Antibody variants against TonB

The target is the energy transducer TonB from Xanthomonadaceae: APAAPGETLAPGDVPVPIPGQTPAPEYPPAAMRSGDQGTVLVRVEVGADGVPTSVEVAQRSGSRDLDRAAVNAVRQWRFQPAQRDGQAVAGAVTVPIDFKMR

The starting antibody Fv, numbered sequentially along each chain: VH: EVQLVQSGAEVKKPGSSVKVSCKASGGTFAYYTISWVRQAPGQGLEWMGGILLLFGRENYAQKFQGRVTITADESTSTAYMELSSLRSEDTAVYYCARNFWLPLELTSWGQGTLVTVSS VL: NFMLTQPHSVSESPGKTVTISCTRSSGSIGSDYVYWYQQRPGSAPTTVIYRNSKRASGVPDRFSGSIDSSSNSASLTISGLKTEDEADYYCQSGDPFLNFLVFGGGTKLTVL

Every structure and binding outcome here comes from computation, not from experiment.

1. Q: What comes of leucine in place of heavy Tyr31 and arginine in place of heavy Phe100? A: The candidate ranks worse. Neither it nor the starting design can be placed reliably on TonB, so contacts cannot explain the difference. The starting design remains the incumbent.

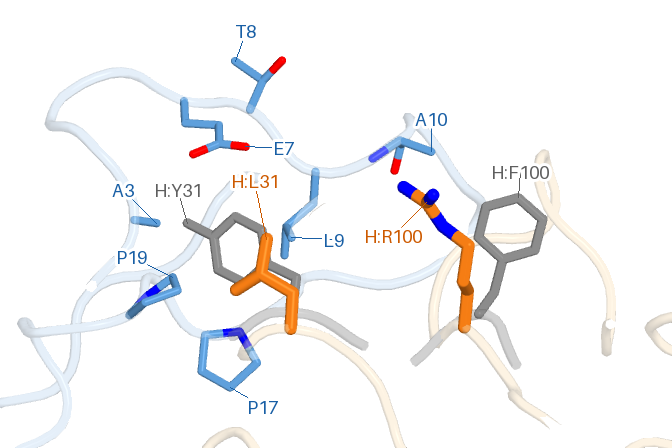
Leucine in place of heavy Tyr31 and arginine in place of heavy Phe100, with old side chains gray, new ones orange, and target residues including Leu9, Ala10 and Pro19 blue. Each close-up shows one of several predicted models, with close polar atoms joined by dashes; a bond that most other predictions lack is treated as absent in the text.

2. Q: How does tyrosine in place of light Phe97 fare? A: It brings a large predicted gain. The complex now has a well-defined arrangement, with light Tyr97 resting against target Pro96 and hydrogen-bonding to the backbone of target Thr94. Tyrosine adds only a hydroxyl, which probably helps fix the ring in position. This candidate becomes the incumbent.

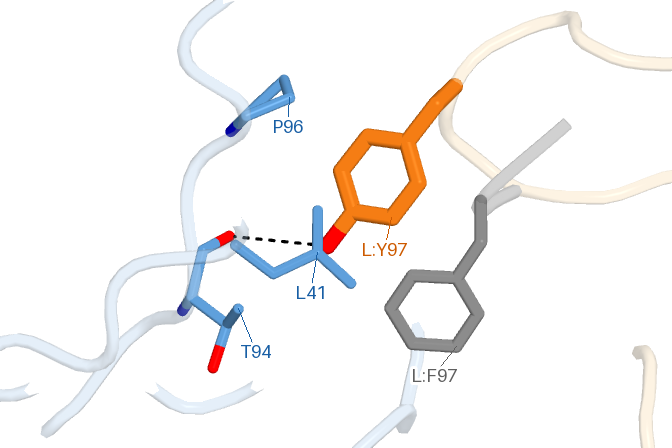
Tyrosine in place of light Phe97 beside target Leu41, Thr94 and Pro96, with the old binder overlaid on the new pose.

3. Q: What about aspartate in place of heavy Gly56 and serine in place of heavy Pro103? A: Predicted affinity rises, and both substitutions carry forward. Neither new residue keeps a steady hold on TonB, and the proline's contact with target Pro11 disappears. As the antibody shifts, heavy Phe100 meets target Ala10 and Pro11, heavy Tyr31 hydrogen-bonds to the backbone of target Pro17, and heavy Leu54 leaves target Pro19. The benefit appears indirect and cannot be assigned to either substitution.

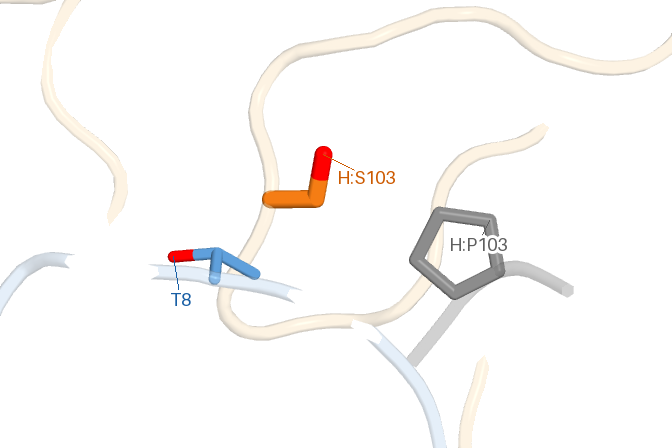
Serine in place of heavy Pro103 near target Thr8, with the old binder overlaid on the new pose.

4. Q: What follows from asparagine in place of heavy Phe100 and phenylalanine in place of light Tyr97? A: The candidate ranks far worse, and no reliable complex emerges. In the incumbent, heavy Phe100 covers target Leu9, Ala10, Pro11 and Val16, while light Tyr97 bonds to the target backbone. Removing either the nonpolar ring or the hydroxyl could contribute.

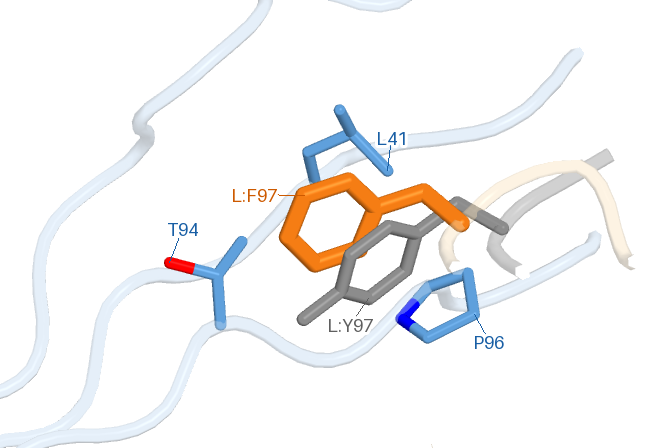
Phenylalanine in place of light Tyr97, with target Leu41, Thr94 and Pro96.

5. Q: How do valine in place of heavy Tyr31 and lysine in place of light Asp32 compare with the incumbent? A: Together they are predicted to be helpful, and both are kept. Valine retains contact with target Val16 and Pro19 but gives up Pro11 and the backbone bond to Pro17. Lysine only grazes target Pro2, while light Tyr33 gains contact with target Glu7 and light Tyr50 with target Leu9. Reversing the charge may suit the acidic Glu7, though neither substitution is tested alone.

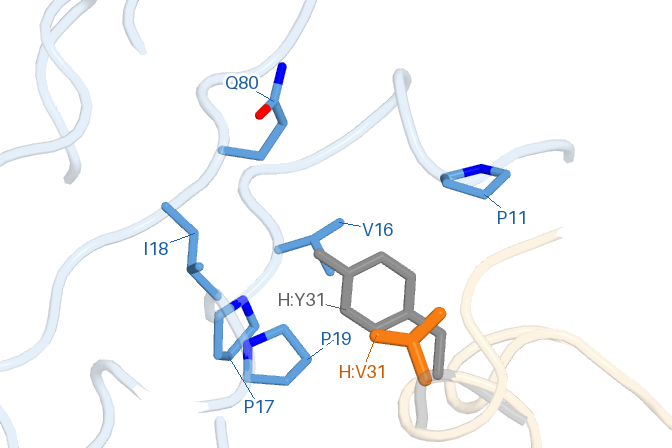
Valine in place of heavy Tyr31, with target residues including Pro11, Val16, Pro17 and Pro19.

6. Q: What happens with tyrosine in place of heavy Arg57 and phenylalanine in place of heavy Leu102? A: Predicted affinity falls sharply. Tyrosine lies against target Pro96 and Asp98 and hydrogen-bonds to Thr39, but the salt bridge to Asp98 is gone. Phenylalanine presses on target Val14 and Val93, which leucine only brushes. The antibody moves, losing contacts at target Leu9, Val16 and Pro19, and a new salt bridge between heavy Glu58 and target Arg102 evidently fails to compensate.

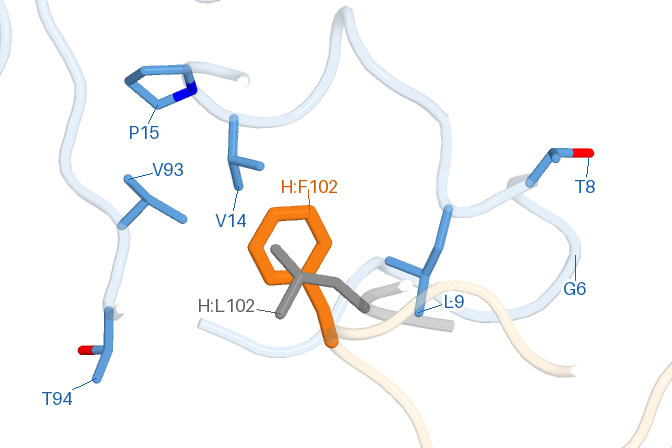
Phenylalanine in place of heavy Leu102, with target residues including Val14 and Val93.

7. Q: What is the effect of glutamate in place of heavy Phe100? A: It is predicted to be very harmful. The ring normally sits against target Ala10, Pro11 and Val16, and with glutamate the antibody has no dependable placement. This nonpolar patch probably offers nothing to repay the cost of stripping water from a charged group.

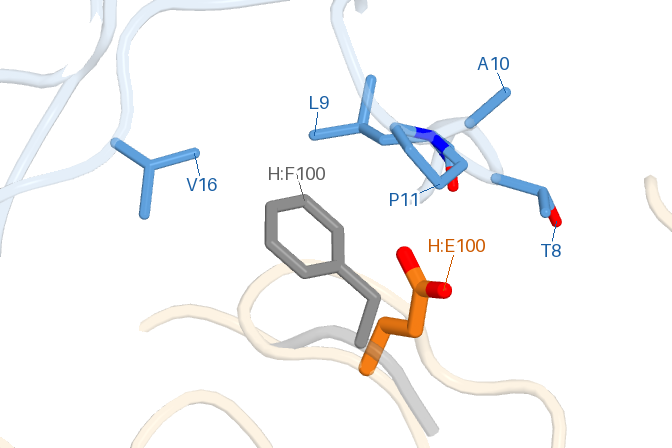
Glutamate in place of heavy Phe100, with target residues including Ala10, Pro11 and Val16.

8. Q: Where does lysine in place of heavy Arg57 rank? A: It ranks worse than the incumbent. Lysine preserves the salt bridge to target Asp98 but loses contact with target Pro96. Charge thus seems to be only part of arginine's role, with its broad, flat end group perhaps supplying useful packing too.

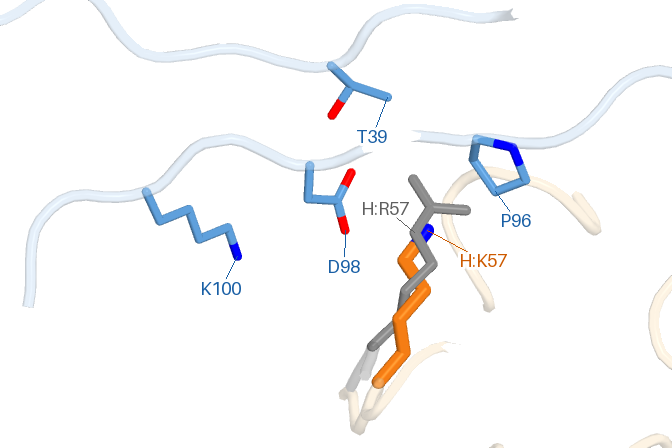
Lysine in place of heavy Arg57, with target Thr39, Pro96, Asp98 and Lys100.

9. Q: What about arginine in place of light Pro96 and leucine in place of light Tyr97? A: The result is a large predicted loss. Arginine merely skims target Gly6, as proline does target Glu7. Leucine still reaches target Leu41 but loses target Thr94 and Pro96, including the backbone hydrogen bond. That is the likelier cause, and added contact between heavy Phe100 and target Thr8 does not offset it.

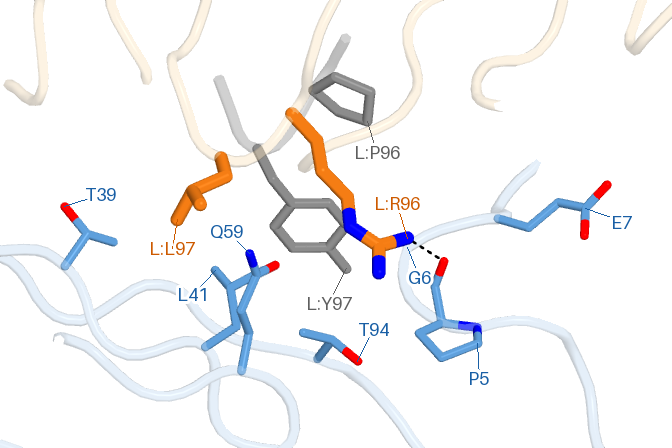
Arginine in place of light Pro96 and leucine in place of light Tyr97, with target residues including Gly6, Glu7, Leu41 and Thr94.

10. Q: How does asparagine in place of both light Tyr33 and light Tyr97 fare? A: The candidate is predicted to bind more weakly. Light Asn33 touches target Ala3 and hydrogen-bonds to target Glu7 and the Ala4 backbone. Heavy Leu102 and Ser103 also gain hydrogen bonds, to target Thr8 and Glu7 respectively. Light Asn97, however, makes no lasting contact, and losing the tyrosine there apparently outweighs these additions.

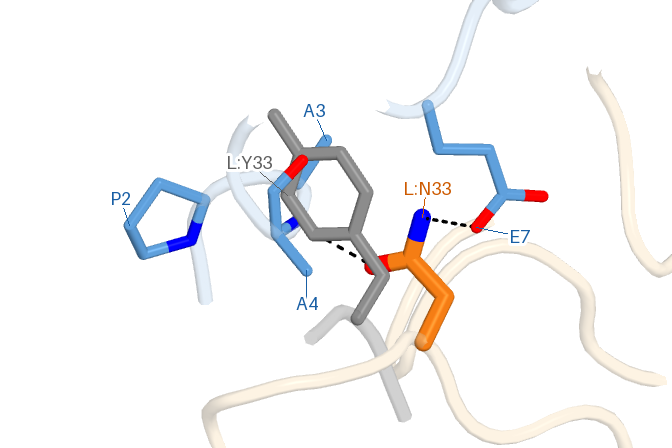
Asparagine in place of light Tyr33, with target Pro2, Ala3, Ala4 and Glu7.

11. Q: What comes of leucine in place of heavy Arg57 and asparagine in place of heavy Leu102? A: The pair ranks far worse. Heavy Asn102 hydrogen-bonds to the target backbone at Gly6 and Thr8, but heavy Leu57 cannot form the salt bridge and scarcely reaches target Pro96. Heavy Trp101 also trades target Pro96 for Pro17. The new polar contacts seem a poor exchange for the hold around target Pro96 and Asp98.

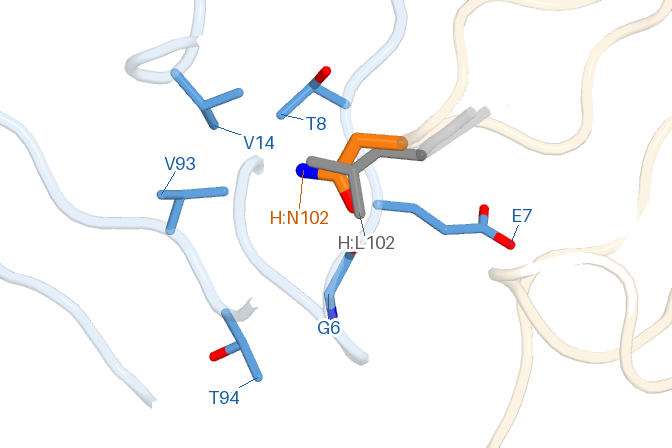
Asparagine in place of heavy Leu102, with target residues including Gly6, Glu7 and Thr8.

12. Q: What happens with leucine in place of heavy Val31 and phenylalanine in place of heavy Leu102? A: Predicted affinity falls steeply. Heavy Leu31 keeps valine's contacts, while phenylalanine leans on target Val14. The antibody shifts, parting heavy Trp101 from target Pro96 and light Tyr50 from target Leu9. Candidate 6 also moves with this phenylalanine, suggesting that the ring is too bulky, although neither candidate isolates it.

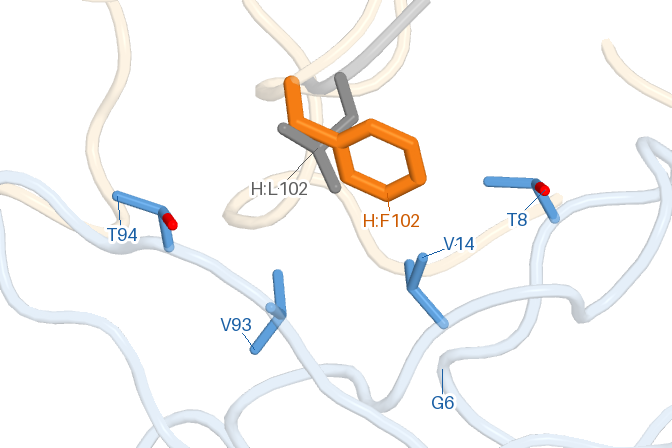
Phenylalanine in place of heavy Leu102, with target Gly6, Thr8, Val14, Val93 and Thr94.

13. Q: What follows from isoleucine in place of heavy Thr28 and tyrosine in place of heavy Val31? A: The pair is predicted to be harmless, ranking about level with the incumbent, which stays. Tyrosine regains target Pro11 and the backbone bond to Pro17, while heavy positions 28 and 30 both lose target Pro19. These changes may simply cancel.

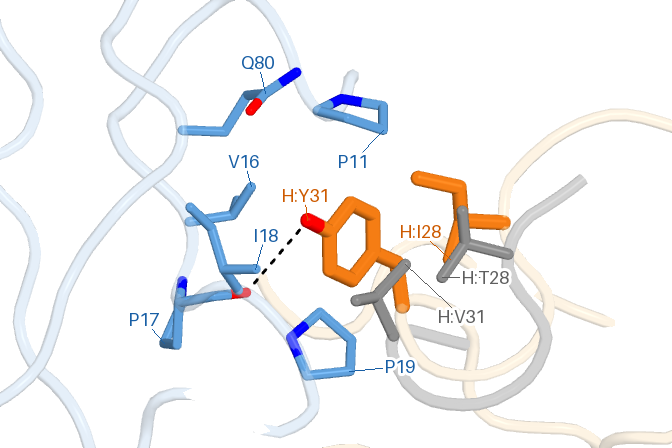
Isoleucine in place of heavy Thr28 and tyrosine in place of heavy Val31, with target residues including Pro11, Pro17 and Pro19.

14. Q: What is the effect of glutamate in place of both heavy Leu54 and heavy Leu102? A: The candidate is predicted to bind much more weakly. Heavy position 54 exchanges target Pro17 for Pro19 and a hydrogen bond to Thr22. Heavy Glu102 bonds to the backbone of target Thr94, while light Tyr97 loses its own bond there. That disruption, or placing charges beside nonpolar surfaces, could explain the result.

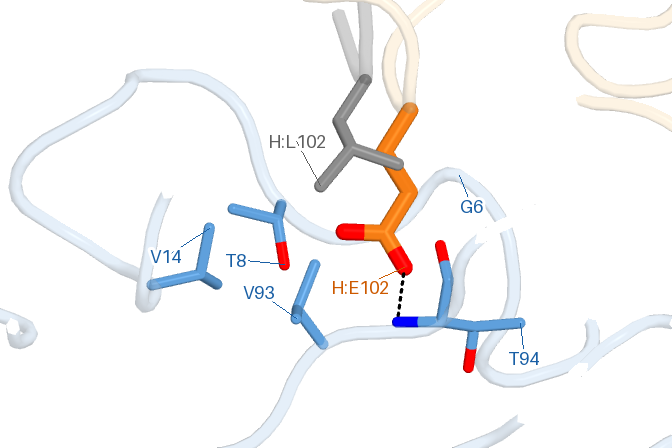
Glutamate in place of heavy Leu102, with target residues including Val14, Val93 and Thr94.

15. Q: How does valine in place of heavy Arg57 fare? A: It brings a large predicted loss. Short and uncharged, valine hardly reaches target Asp98 and loses target Pro96. The antibody repositions, breaking the backbone bond from light Tyr97 to target Thr94 and drawing light Tyr50 off target Leu9. Arginine therefore appears to steady the wider interface.

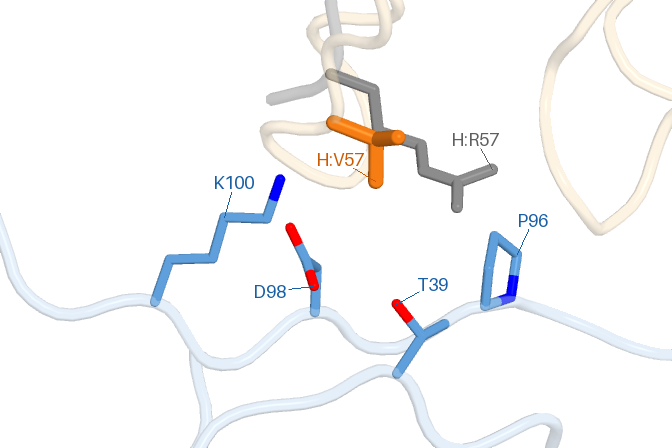
Valine in place of heavy Arg57, with target Thr39, Pro96, Asp98 and Lys100.

The best design overall is candidate 5, which ranks far better than the start. It carries heavy Val31, Asp56 and Ser103 with light Lys32 and Tyr97: VH: EVQLVQSGAEVKKPGSSVKVSCKASGGTFAVYTISWVRQAPGQGLEWMGGILLLFDRENYAQKFQGRVTITADESTSTAYMELSSLRSEDTAVYYCARNFWLSLELTSWGQGTLVTVSS VL: NFMLTQPHSVSESPGKTVTISCTRSSGSIGSKYVYWYQQRPGSAPTTVIYRNSKRASGVPDRFSGSIDSSSNSASLTISGLKTEDEADYYCQSGDPYLNFLVFGGGTKLTVL

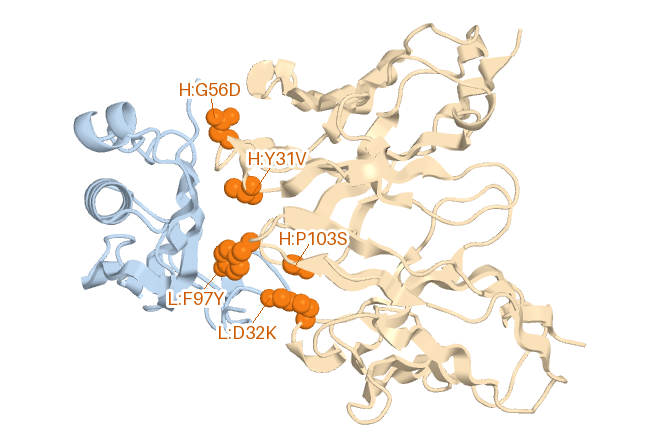
The final complex, with TonB pale blue, the antibody pale orange, and side chains that differ from the start as orange spheres.

Against TonB, the predictions favor three anchors, each supported by a single substitution. Light position 97 needs tyrosine, to lie against target Leu41 and Pro96 and bond to the Thr94 backbone. Heavy position 100 suits a nonpolar ring over target Ala10, Pro11 and Val16. Heavy position 57 prefers arginine, which both pairs with target Asp98 and covers Pro96.

Around these, the modelled interface is largely nonpolar. Heavy Phe55 and Trp101 meet target Val95 and Pro96, heavy Leu54 meets target Pro17, and light Tyr50 and Arg51 meet target Leu9. Heavy position 31 appears to accept valine or tyrosine.

The predictions argue against replacing any anchor and, less certainly because those substitutions come in pairs, against a bulkier or polar residue at heavy position 102 or an acidic one at heavy position 54. In these candidates, extra hydrogen bonds elsewhere never make up for a lost anchor.